# Reading a nanobody interface on CutA

The target is the divalent-cation tolerance protein CutA from an unclassified Nitrospira. The site spans a helical surface, neighbouring strands that carry aromatic and acidic side chains, and the loops beside them. The binder is a nanobody. All structures and binding outcomes here are computer predictions, and none is measured.

Target sequence: MDVDQGVRVVLVTASSQEEALLIGRCVVQKKLAACVTVVPNVTSIFQWEGTVCEEREWLLVMKSHADVYDALESEVQALHSYEVPEIIALSVMTGLSEYLAWVKAGTHGPD

Starting nanobody: EVQLVESGGRLVRTGGSLRLSCAASGRTSRIIVMGWFRQAPGKEREVVAAIGWNSGSTWHADFVKGRFTISRDNAKNTVYLQMNSLKPEDTAVYYCAAFSSGDQPRSGKAYWGQGTQVTVSS

The two are predicted to dock like this:
Amino acid sequence: MDVDQGVRVVLVTASSQEEALLIGRCVVQKKLAACVTVVPNVTSIFQWEGTVCEEREWLLVMKSHADVYDALESEVQALHSYEVPEIIALSVMTGLSEYLAWVKAGTHGPD
Amino acid sequence: EVQLVESGGRLVRTGGSLRLSCAASGRTSRIIVMGWFRQAPGKEREVVAAIGWNSGSTWHADFVKGRFTISRDNAKNTVYLQMNSLKPEDTAVYYCAAFSSGDQPRSGKAYWGQGTQVTVSS
Repeated sequence: MDVDQGVRVVLVTASSQEEALLIGRCVVQKKLAACVTVVPNVTSIFQWEGTVCEEREWLLVMKSHADVYDALESEVQALHSYEVPEIIALSVMTGLSEYLAWVKAGTHGPD
Repeated sequence: EVQLVESGGRLVRTGGSLRLSCAASGRTSRIIVMGWFRQAPGKEREVVAAIGWNSGSTWHADFVKGRFTISRDNAKNTVYLQMNSLKPEDTAVYYCAAFSSGDQPRSGKAYWGQGTQVTVSS
């Protein structure tokens, strides 16, 4: 059954490896994400003040749950060097059931 | 445009205590997070603790949890690392870092101090 079970993939970009690792370690330690994968050396291309800009970034792929998303978002904002960081959550239609259960079990927020 | 000056590193005995300070100056209004990192010889730099500059929210690595405490004094633009129950494996150069917003939405900046040596003897 392809019913939303609350698992979320949350995409966050960071300006440095140190920032990405700090954010990832923090949200996993606080049980706001079960796992964070850090993808280094991505290029973000965007408009700013009439100019196309390119920036080297680090992409965090967080595996989290709807039950803790608001807390996750707040924690990422508190640690992020951008004033308006990219934080985007995607539903997971389906996946390996044991993996999805593991994500849910690991995302119950700080004690 | 942000300058960080650490102080307080020295030689201490196992079980001892030490307080590190990091004073920030310059364009500090954009600072979002400050933190302490450490690097032992032959090892990668690792984050020890961090604090949200405006929120006051703190994070501590598991290997120092219960022993080290990060705190801040916003009036002095200073963060502290209180280090208790020191162990020989805490020996490292400790770096203060500040992470600030940049002029573009995706160009945040990291500033680093020169480092302060902490040595814990048996």

Numbering runs sequentially along each chain, without an antibody numbering scheme. Each mutant carries one replacement in the binder and is compared with the parent, the best design so far.

## CDR3 against the target's strands and helical surface

R to N at position 106 is predicted to diminish binding. In the parent, this CDR3 arginine forms salt bridges with target E57 and E86, hydrogen-bonds to T13, and lies against residues including F46 and Y82. The mutant has no reliably modelled pose. Asparagine is short and neutral, so it probably cannot serve this acidic patch.

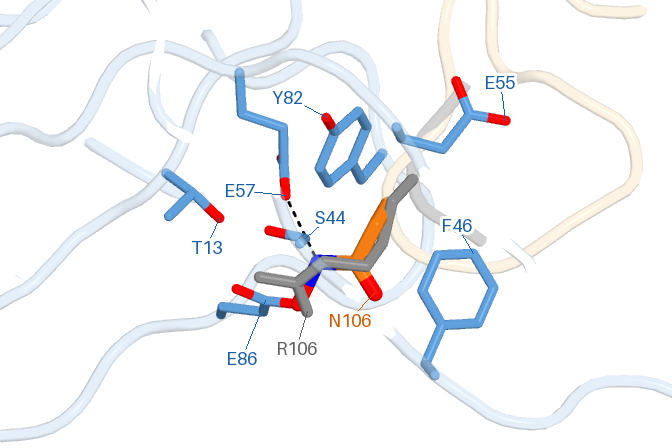
R to N at position 106, with the old side chain gray, the new one orange and target residues, including T13, E57 and E86, blue. Each close-up shows one of several predicted models, with close polar atoms joined by dashes; the discussion ignores those that don't recur across predictions.

With P to W at position 105, predicted binding diminishes. The proline rests against the aromatic rings of target F46 and W48, while the mutant's placement is uncertain. Proline is compact and restricts the backbone, so tryptophan may both crowd the site and loosen the loop.

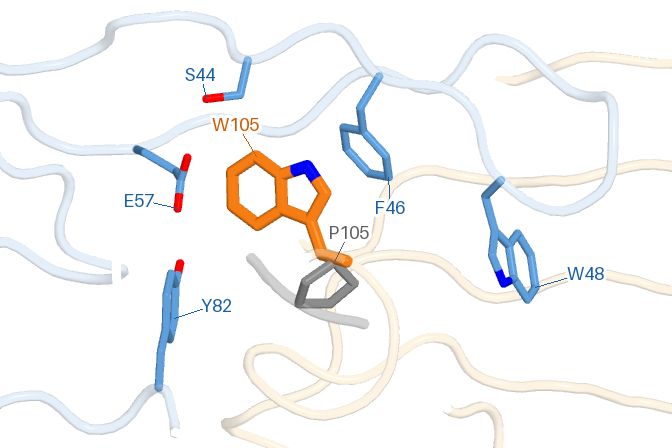
P to W at position 105, shown with target F46, W48 and Y82.

F to V at position 99 is expected to diminish binding. The phenylalanine, near the start of CDR3, lies against E18 on a target helix. No dependable pose emerges with valine, which may be too short to cover that surface.

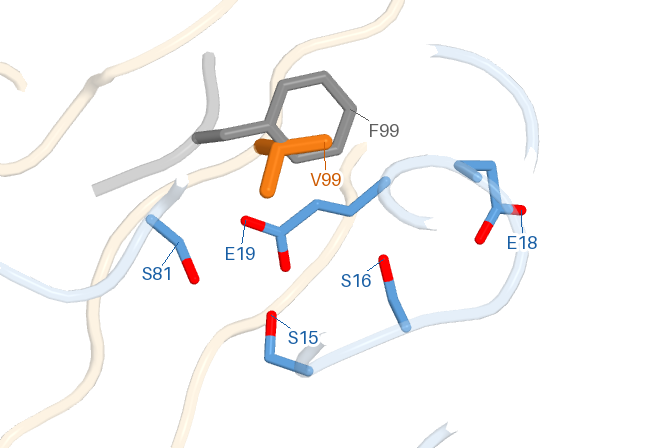
F to V at position 99, near target E18, E19 and S81.

P to M at position 105 is predicted to diminish binding sharply. This mutant cannot be placed with confidence either. Methionine is hydrophobic, like tryptophan, which suggests that sitting against target F46 and W48 depends on proline's shape as well as its nonpolar character.

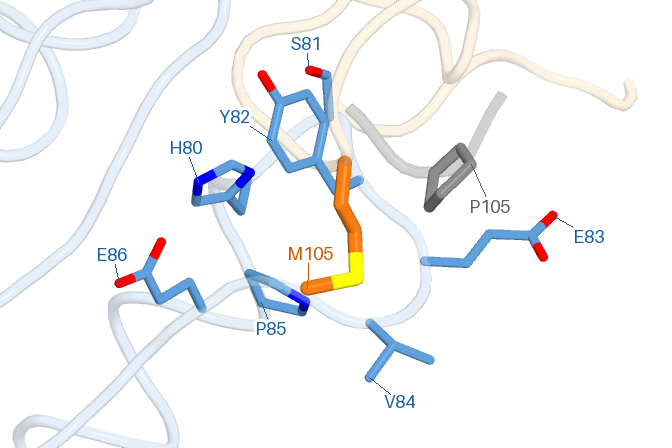
P to M at position 105, laid onto the parent's pose beside target Y82, E83 and V84.

## CDR1 and the base of CDR3 at the helices

Replacing V to G at position 33 diminishes predicted binding. This CDR1 valine makes a hydrophobic contact with target L79. Glycine has no side chain to offer and makes the loop more flexible. Either effect could matter, but the mutant's pose is too uncertain to tell.

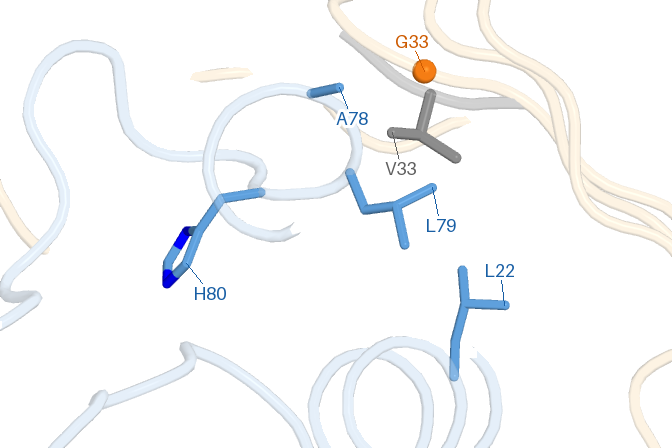
V to G at position 33, with target L22, A78 and L79.

F to R at position 99 is predicted to diminish binding. Arginine might seem a natural partner for target E18, which the phenylalanine touches, yet no trustworthy pose results. Taken with valine, this suggests that a broad ring suits the spot better than a complementary charge.

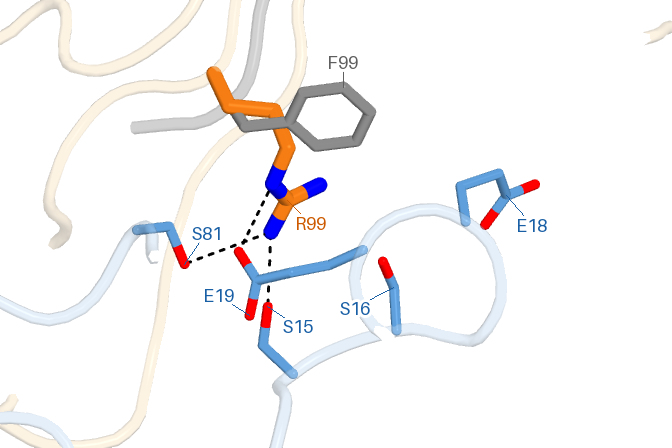
F to R at position 99, beside target S16, E18 and E19.

## CDR2 on the helical surface

A to Y at position 50 greatly diminishes predicted binding. The alanine's methyl group sits against target L22, and the mutant has no convincing pose. The likely explanation is a lack of room for a tyrosine ring between binder and helix.

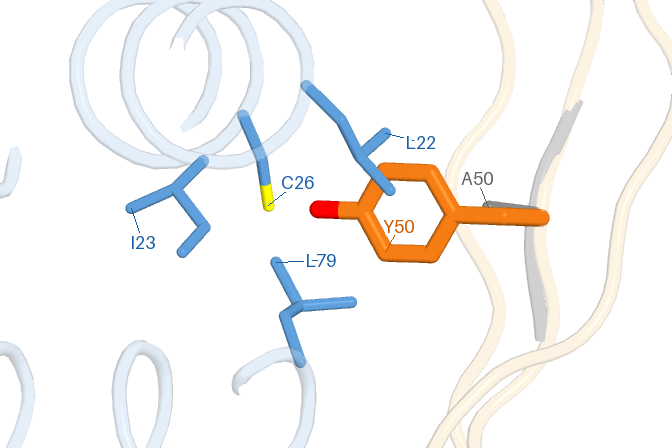
A to Y at position 50, laid onto the parent's pose with target L22, C26 and L79.

G to V at position 52 is predicted to boost binding greatly, and this mutant becomes the parent. Glycine only grazes target A78, and valine grazes both A78 and L79.

The larger changes lie elsewhere. Binder F99 gains contact with target E19, and binder P105 forms backbone-to-backbone hydrogen bonds with target E83 and V84. In exchange, P105 leaves target F46, while binder R106 loses its packing against target E57 and its backbone hydrogen bond to Y82. Valine may stiffen CDR2 or shift how the nanobody sits, since its own light contacts hardly explain the gain.

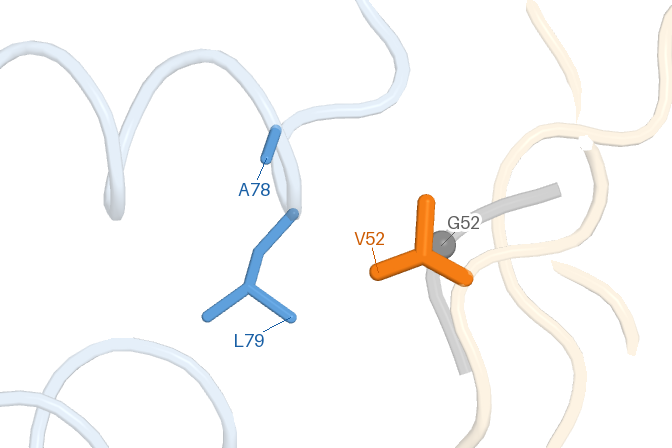
G to V at position 52, next to target A78 and L79.

## Around the target loop carrying S81

I to L at position 32 is expected to diminish binding strongly. Both isomers touch target S81 from CDR1. With leucine, however, CDR3 returns toward its starting contacts, and binder P105 loses its backbone bonds to target E83 and V84. Moving the side chain's branch point may be enough to alter the wider fit.

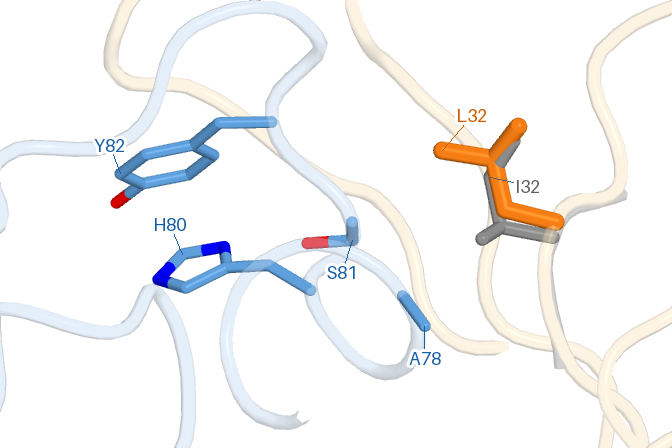
I to L at position 32, with target H80, S81 and Y82.

For G to T at position 108, the prediction is greatly diminished binding. This CDR3 glycine only brushes target S15, S81 and Y82, whereas threonine hydrogen-bonds to both serines. Meanwhile, binder F99 loses target E19, and the P105 backbone bonds disappear. The new local bonds appear to come at the expense of the loop's overall position.

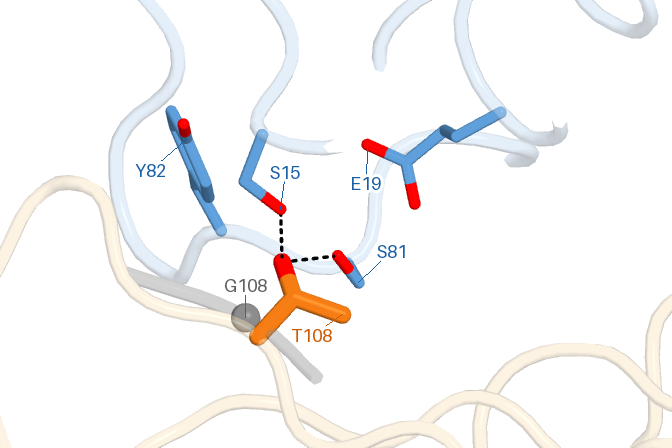
G to T at position 108, among target S15, S81 and Y82.

I to K at position 32 is predicted to boost binding, and the replacement joins V52 in the new parent. Lysine keeps the contact with target S81 and adds hydrogen bonds to the backbone of H80 and Y82. Its long chain ends in an amino group suited to backbone carbonyls, which plausibly explains its advantage over isoleucine and leucine. At target Q29, a hydrogen bond from binder W59 gives way to a backbone bond from binder D62.

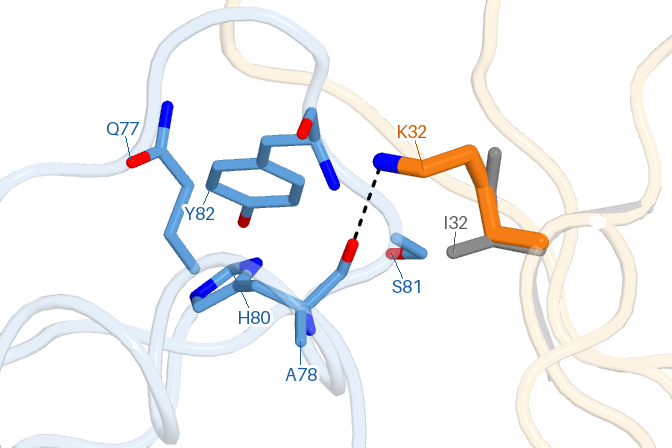
I to K at position 32, alongside target H80, S81 and Y82.

G to M at position 108 diminishes predicted binding. Methionine presses against target S15 and S81, where glycine makes only slight contact. Farther away, binder V47 loses target L22, and binder D62 loses part of its hold on target Q29, although W59 and R106 regain earlier contacts. Both a polar and a nonpolar replacement fare worse, suggesting that glycine's small size or backbone freedom matters here.

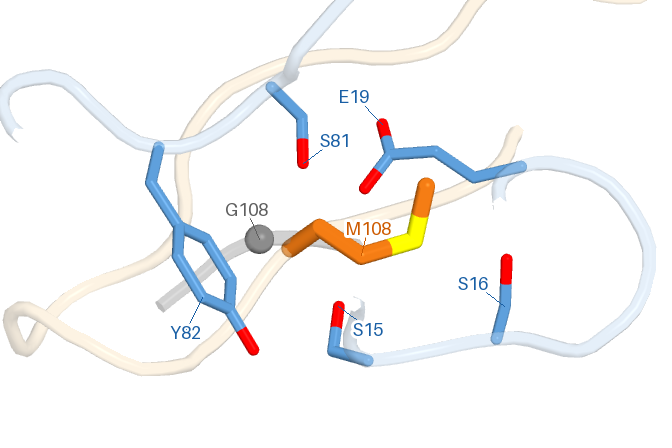
G to M at position 108, with target S15, E19 and S81.

## Along the CDR3 loop

F to V at position 99, now in the parent carrying K32 and V52, is predicted to diminish binding severely. Valine touches target S81 instead of E18 and E19, and binder P105 loses its backbone bonds to the target. This supports the idea that the ring spans the gap to the helix and helps position CDR3.

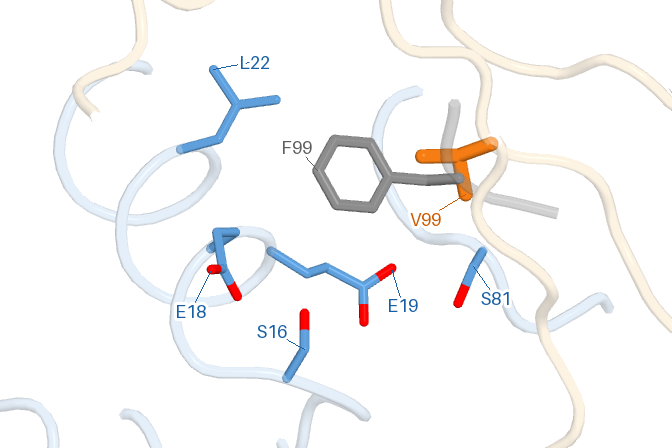
F to V at position 99, shown with target E18, E19, L22 and S81.

S to T at position 100 leaves predicted binding about the same, so the parent is retained. Either side chain only skims target S81, consistent with a peripheral position. Binder R106 loses its hydrogen bond to target T13 at no evident cost.

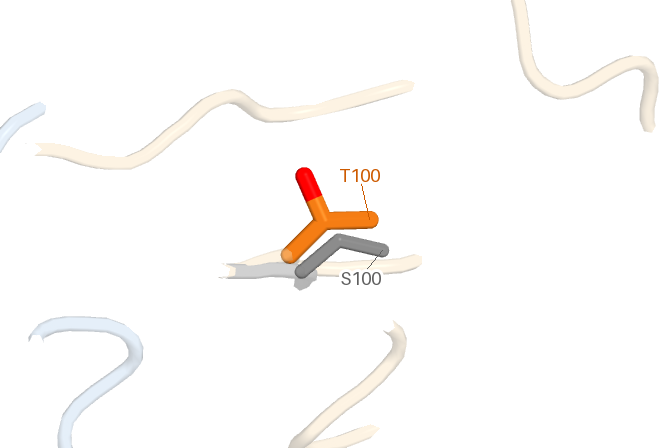
S to T at position 100, with no target residue close enough to be drawn.

After S to E at position 107, predicted binding is essentially unchanged, and serine stays. Serine lightly touches target S81 and Y82, and glutamate only Y82. The backbone bonds from binder P105 vanish here too, so their loss alone cannot account for the large declines in other mutants.

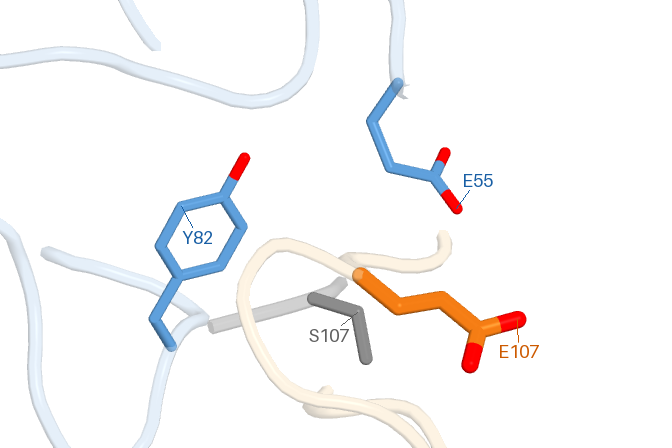
S to E at position 107, near target E55 and Y82.

Q to S at position 104 is predicted to make little difference to binding and is not carried forward. Both residues lie against target W48, so this contact apparently does not need glutamine's length or amide.

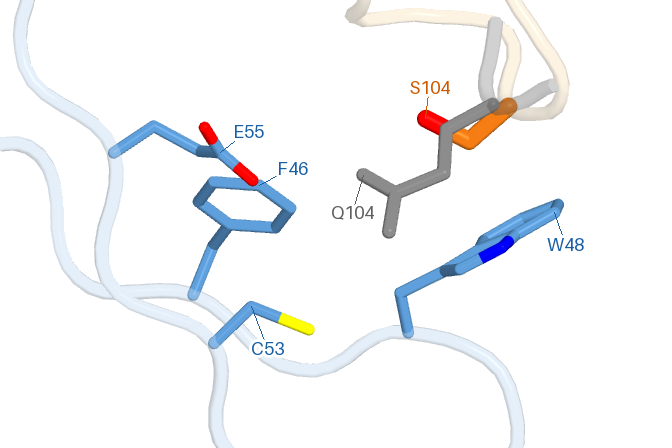
Q to S at position 104, beside target F46, W48, C53 and E55.

## The whole interface

The best design combines G to V at position 52 with I to K at position 32, and it is predicted to bind far better than the starting nanobody.

Final nanobody: EVQLVESGGRLVRTGGSLRLSCAASGRTSRIKVMGWFRQAPGKEREVVAAIVWNSGSTWHADFVKGRFTISRDNAKNTVYLQMNSLKPEDTAVYYCAAFSSGDQPRSGKAYWGQGTQVTVSS

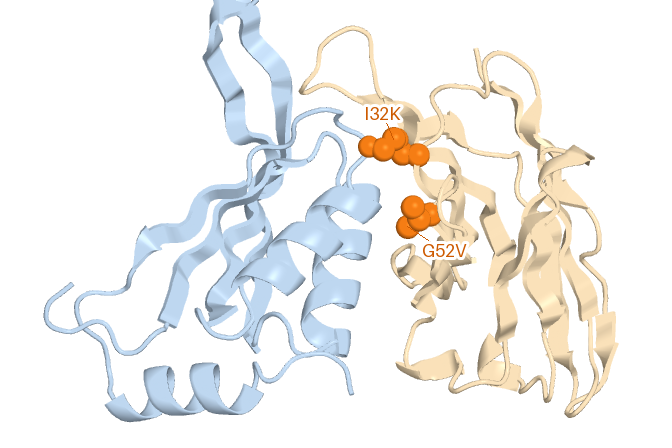
The final complex, with the target pale blue, the binder pale orange and the replaced side chains, K32 and V52, as orange spheres.

Across the target's strands and adjoining loop, the predictions favor a compact proline at binder position 105, against target W48 and V84, followed by a long, positive arginine that reaches target E57 and E86. At position 32, they favor a lysine that donates hydrogen bonds to the backbone around target S81.

On the helices, they favor phenylalanine at 99 over target E18 and E19, valines at 33 and 52 near target L79, and a small alanine at 50 against target L22. Binder W59 also covers this surface, though no mutant tests it.

Positions 100, 104 and 107 each tolerate the polar replacement tried. The changes to avoid, by these predictions, are added bulk at 50 or 108, leucine at 32, glycine at 33, and loss of the ring at 99, the proline at 105 or the arginine at 106.